# Shaping a minibinder for a DUF3343 protein

An arginine sits on a loop of our target, a DUF3343 domain-containing protein from Dethiosulfovibrio. It offers a binder a positive charge, hydrogen-bond donors and a long stem to lean against.

Target sequence: MSEKAYALFQTQSDAQRLHRVLREREISHDVSPTPRDLSRSCGMALRFSITEVTAVSRIAESIKVPIEIAKSPDPPRLGKSSSINVPV

Starting 64-residue minibinder: PSIVEEILEILKEGAEFLIEFIRAYERDYDINDPETRRELRRFIEEFLRELAEYIRERLREILQ

A model of the two together, with the target as the first chain:
């Protein structure tokens, strides 16, 4: 289970531009929906290993694509048992 | 680099990006949910609009 980070964008064109350069530089990443709790940003994001954050950020700066980094939350609990008395 | 080659490359890269997005969206969300389907449609429409505007901008520069 590797930790993931997201690059968030102002426009879909910016996401596509960074995606292209990351592919050219062979930096592993995926196109991903922007997490819904961040719905004010562009709906398309790039997802990558947290170990790539520095490289992605440097490339984004070099091509003048503004990004915001959002790190993945704690891993989801696997196989959640239902609980009649779940704490809030 | 001809005009045709540049437009084809833009379209190829755009289609690949959109396909990756749609596949990820279908994996992460329940596509049977009407709100999810409406959201996906909005994102695809926005992407296609922005791609078309990018192509128009490139054509203005090339044909200047």
């Amino acid at each position: 289970m590797s930790e993931k980070a997201y690059a968030l964008f102002q426009t879909q064109s910016d996401a596509q531009r960074l995606h292209r350069v990351l592919r050219e530089r062979e930096i592993s990443h995926d196109v991903s929906p922007t997490p819904r709790d961040l719905s004010r940003s562009c709906g398309m994001a790039l997802r990558f290993s947290i170990t790539e954050v520095t490289a992605v950020s440097r490339i984004a700066e070099s091509i003048k694509v503004p990004i915001e980094i959002a790190k993945s939350p704690d891993p989801p609990r696997l196989g959640k048992s239902s609980s009649i008395n779940v704490p809030v | 680099p001809s005009i045709v080659e540049e437009i084809l490359e833009i379209l190829k890269e755009g289609a690949e990006f959109l396909i990756e997005f749609i596949r990820a969206y279908e994996r992460d969300y329940d596509i049977n949910d009407p709100e999810t389907r409406r959201e996906l449609r909005r994102f695809i429409e926005e992407f296609l609009r922005e791609l078309a505007e990018y192509i128009r901008e490139r054509l203005r520069e090339i044909l200047q």

Every structure and binding outcome here is computed, not measured. Each candidate mutates the parent, meaning the best design so far.

## 1. Y25F/E39G/E50I

Q: Does Y25F/E39G/E50I improve on the parent?

A: No, predicted binding takes a large step backward. The parent's Y25 hydrogen-bonds to that target arginine, R36, and its E39 forms a salt bridge there. Binder E50 hydrogen-bonds to target Q12 and S13. Stripping these polar groups may explain why the candidate cannot be placed reliably, though no single mutation can be blamed.

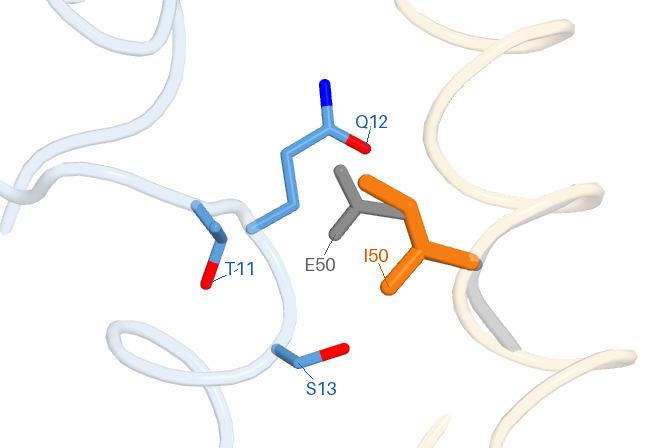
E50I, overlaid on the parent's pose, with the old side chain gray, the new orange, and target T11, Q12 and S13 blue. Each close-up shows one of several predicted models, with close polar atoms joined by dashes; the text follows the consensus of the predictions, so the two can differ.

## 2. E16L/F17R/E20Y

Q: Could E16L/F17R/E20Y cost the binder some grip?

A: Yes, the predicted grip loosens sharply, and no convincing binding arrangement emerges. The parent's E16 and E20 pair with target R23, while its F17 nestles among target A15, Q16, H19, V31 and M44. Burying a charge there and removing the salt bridges could both hurt.

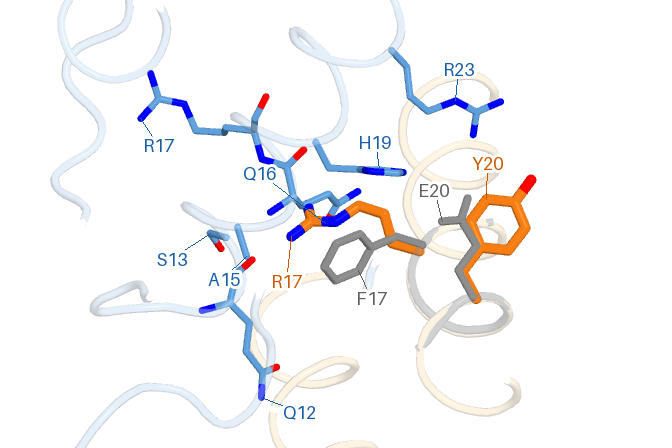
F17R/E20Y on the parent's pose, near target A15, Q16, H19 and R23.

## 3. E46Q

Q: Does E46Q leave binding increased, decreased or unchanged?

A: About unchanged, in the prediction. Either side chain only grazes target Q12. Some contacts disappear elsewhere, including binder E20's salt bridge to target R23, at no evident cost. The parent stays.

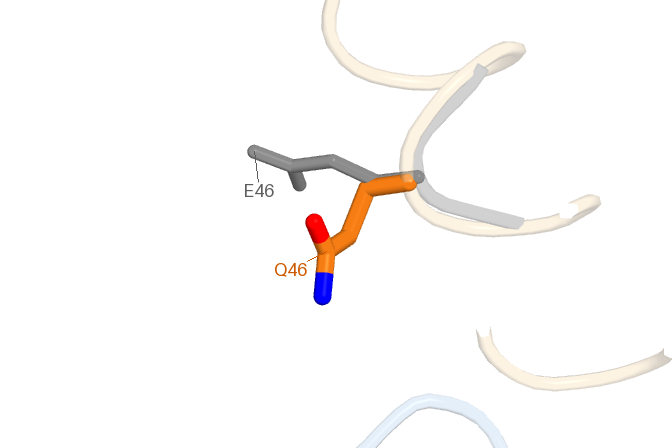
E46Q, with the parent overlaid on the new pose.

## 4. E13D

Q: Is E13D an improvement over the parent?

A: No, predicted binding is on par, so E13 stays. The shorter aspartate keeps the salt bridge to target R20 but stops resting against it. It also pairs with target R23, which binder E20 releases, so the changes may cancel.

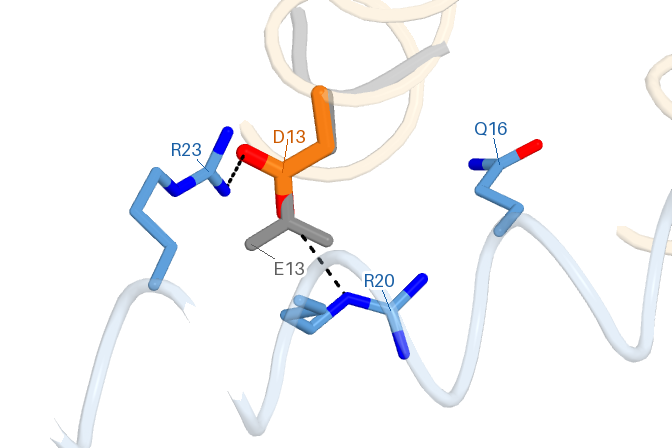
E13D beside target Q16, R20 and R23.

## 5. L51T

Q: Could L51T weaken the binder's hold?

A: No, the modelled hold stays much as before. Binder L51 only brushes target Q16, so little seems lost when threonine makes no lasting contact. The parent stands.

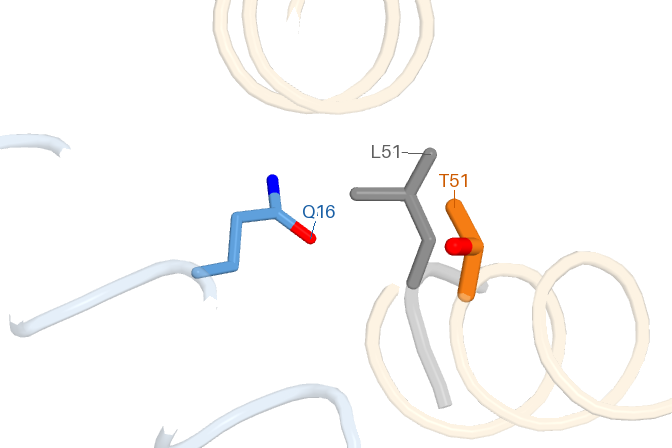
L51T near target Q16.

## 6. Y29R

Q: How should we classify Y29R's effect on binding?

A: Essentially unchanged, as computed. In the binder's loop, Y29 lies against target P33 and R36. Arginine still leans on R36 and hydrogen-bonds to the target's T34 backbone, perhaps offsetting the repulsion between like charges. Y29 is retained.

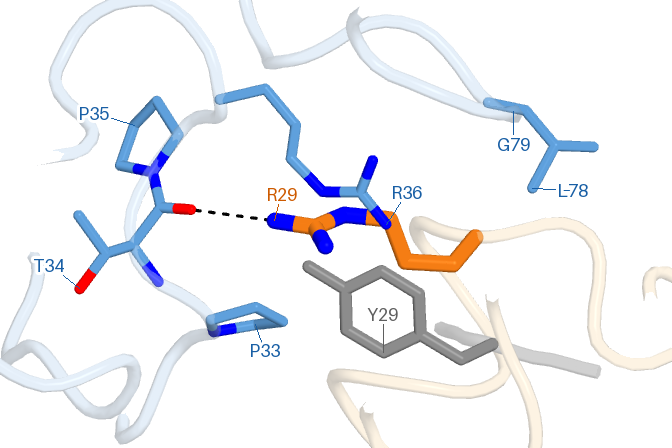
Y29R with target P33, T34 and R36.

## 7. L51F

Q: Does L51F make a better binder?

A: No, it is predicted to be on par and is set aside. Phenylalanine, like threonine, finds no stable target contact, suggesting that this position contributes little.

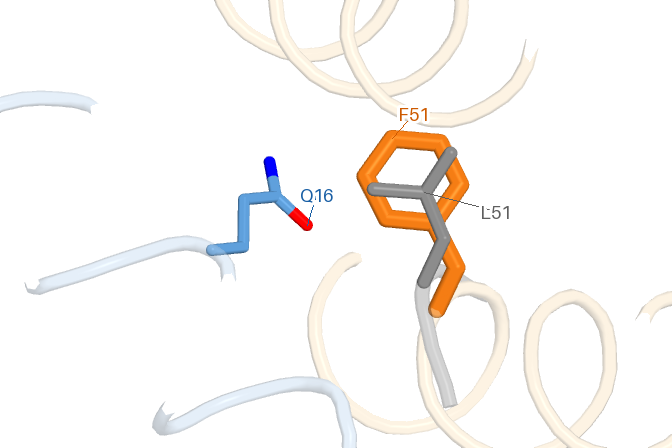
L51F near target Q16.

## 8. T36N

Q: Could T36N loosen the grip?

A: No, the predicted grip tightens, and this becomes the parent. Both threonine and asparagine hydrogen-bond to target R36. The amide may offer better geometry, but the contacts alone don't explain the gain.

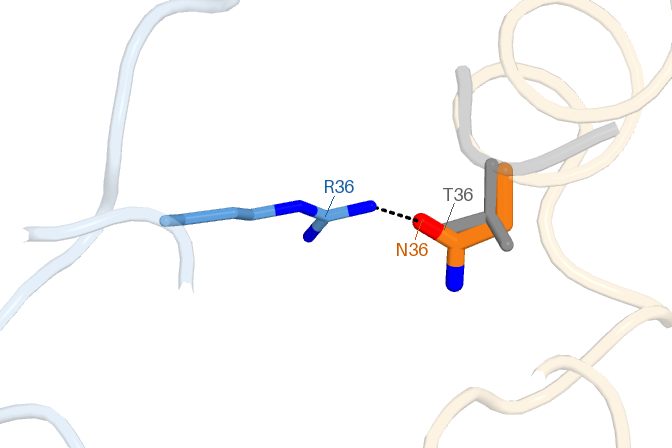
T36N and target R36, with the previous binder overlaid on the new pose.

## 9. D28E

Q: With D28E, does binding rise, fall or hold steady?

A: Predicted binding rises, and D28E is carried forward. Binder D28 skims target S32 and P33, while the longer glutamate skims target P33 and P75. Binder R27 also no longer sits close to target R47, so reduced charge repulsion may be the benefit.

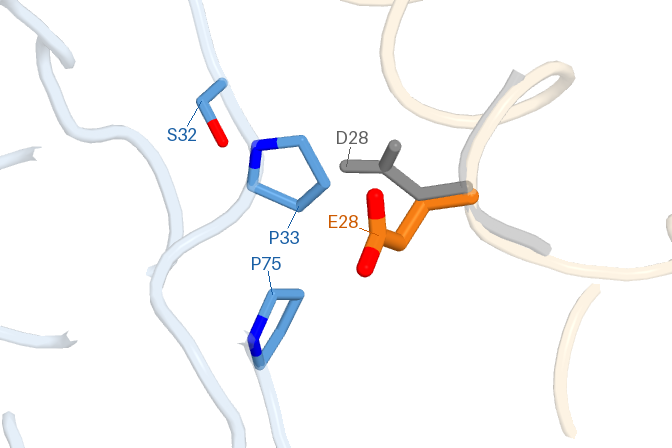
D28E beside target S32, P33 and P75.

## 10. E61R

Q: Is E61R a step up from the parent?

A: No, modelled binding is on par, and the parent stays. Neither side chain engages the target consistently, which probably makes the charge reversal harmless.

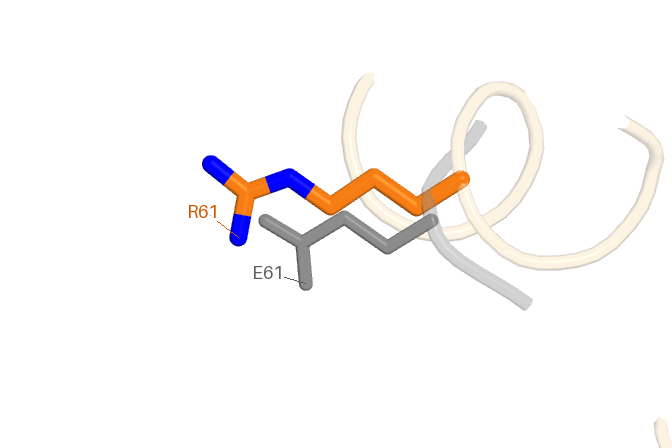
E61R, with no target residue close enough to draw.

## 11. F43D/I44V/E46Q

Q: Might F43D/I44V/E46Q cost some grip?

A: No, the computed grip tightens, and all three mutations join the parent. Binder position 43 still touches target G43, binder 46 still rests on target Q12, and binder 44 remains off the interface.

Elsewhere, binder E39 gains a salt bridge to target R40, a plausible source of the improvement. E46Q alone is neutral in an earlier parent, and the credit here belongs to the combination.

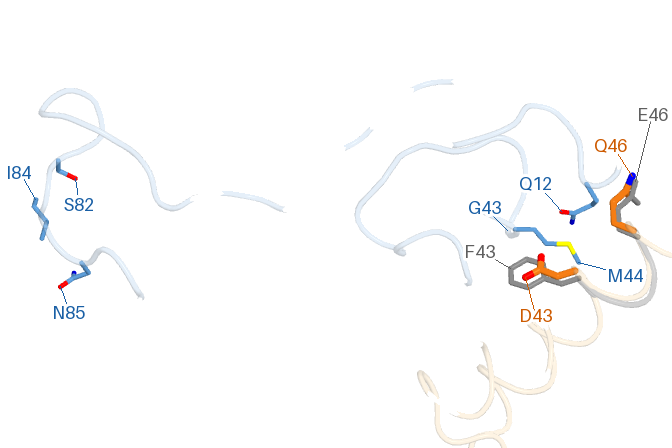
F43D/E46Q near target Q12, G43 and M44.

## 12. Y29D

Q: Is binding increased, decreased or unchanged by Y29D?

A: Decreased, in the prediction, so Y29 stays. Aspartate forms salt bridges with target R36 and R77 but gives up the ring's packing against target P33 and R36. Binder D43 also leaves target G43. Since the tolerated Y29R still rests on R36, packing appears to matter more here than charge.

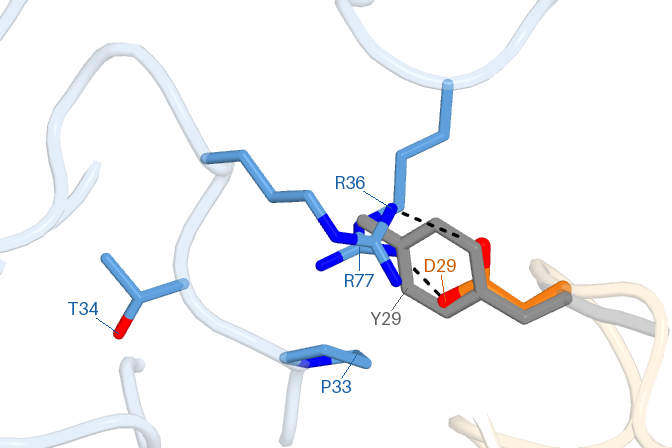
Y29D with target P33, T34, R36 and R77.

## 13. E16W/E20H/N36W

Q: Does E16W/E20H/N36W beat the parent?

A: No, predicted binding falls a long way. Binder W16 settles against target H19 and R23, and binder H20 keeps touching target V31 but lacks E20's hydrogen bond to H19. Binder W36 lies against target R36, which loses its hydrogen bonds to binder positions 36 and 25. Added bulk seems a poor substitute for those bonds, though the mutations' effects cannot be separated.

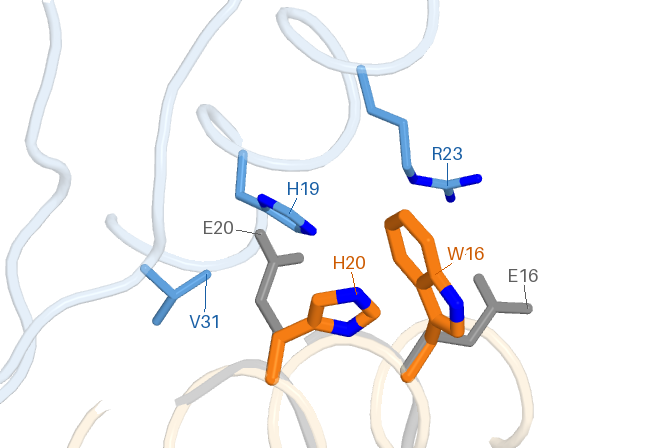
E16W/E20H near target H19, R23 and V31, with the parent overlaid on the new pose.

## 14. F47N

Q: Could F47N weaken the hold on the target?

A: Yes, the modelled hold loosens, and F47 stays. Its ring spans target Q12, Q16 and M44. Asparagine hydrogen-bonds to Q12 and still meets M44, but that apparently cannot replace the broader packing.

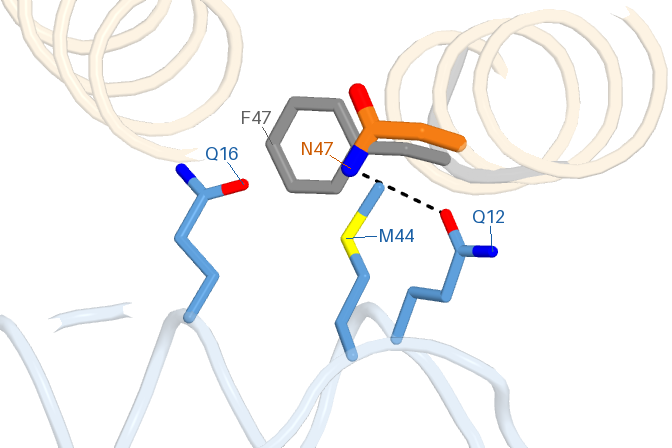
F47N with target Q12, Q16 and M44, the parent overlaid on the new pose.

## 15. L63M

Q: Which way does L63M move binding, if at all?

A: Predicted binding is about unchanged, leaving the parent in place. Near the binder's C-terminus, neither hydrophobic side chain maintains contact with the target.

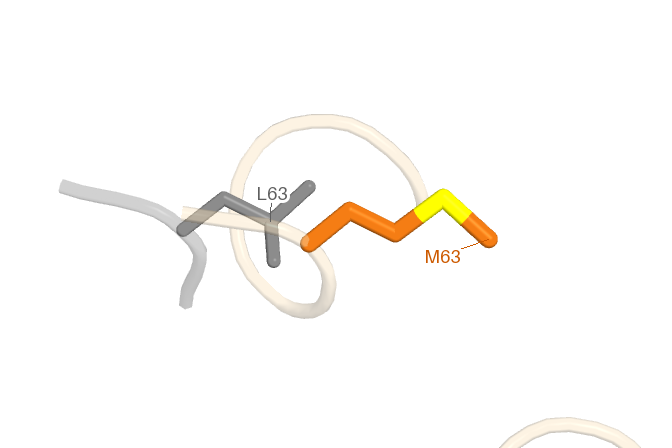
L63M, with no target residue in drawing range.

## 16. G14L

Q: Is G14L an improvement?

A: No, it is a large predicted step backward. Binder G14 lightly touches target Q16, and leucine presses against it. Glycine may let the helix approach more closely than a bulky residue allows, although the contacts alone don't account for the drop.

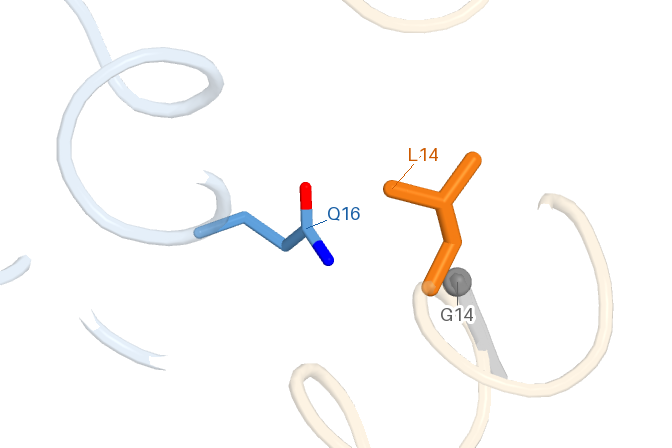
G14L beside target Q16.

## What this target wants

Candidate 11 is the best overall. It carries D28E/T36N/F43D/I44V/E46Q and is predicted to bind far better than the start, with a confidently modelled interface.

Final sequence: PSIVEEILEILKEGAEFLIEFIRAYEREYDINDPENRRELRRDVEQFLRELAEYIRERLREILQ

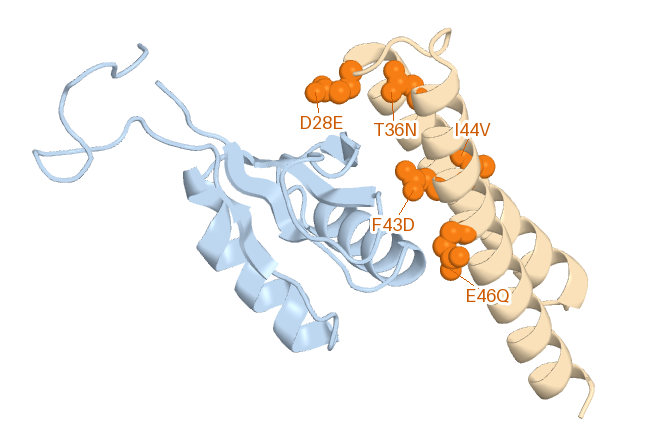
The final complex, with the target pale blue, the binder pale orange and side chains that differ from the start as orange spheres.

The predictions favor an aromatic center, with binder F17, F21 and F47 gathered around target M44. Only F47 is tested alone, so the case for the others rests mainly on their contacts. At binder position 29, they favor a side chain large enough to lie against target R36.

Around that center, they favor polar partners: binder Y25, N36 and E39 for target R36, with E39 also reaching target R40; binder E13 for target R20; binder E20 for target H19; and binder E50 for target Q12 and S13. Binder E28 and the D43/V44/Q46 combination are also preferred, while positions 51, 61 and 63 tolerate the mutations tried.

For predicted binding, avoid bulk at binder position 14, small polar replacements at 29 or 47, and wholesale exchange of the hydrogen-bonding rim for hydrophobic side chains.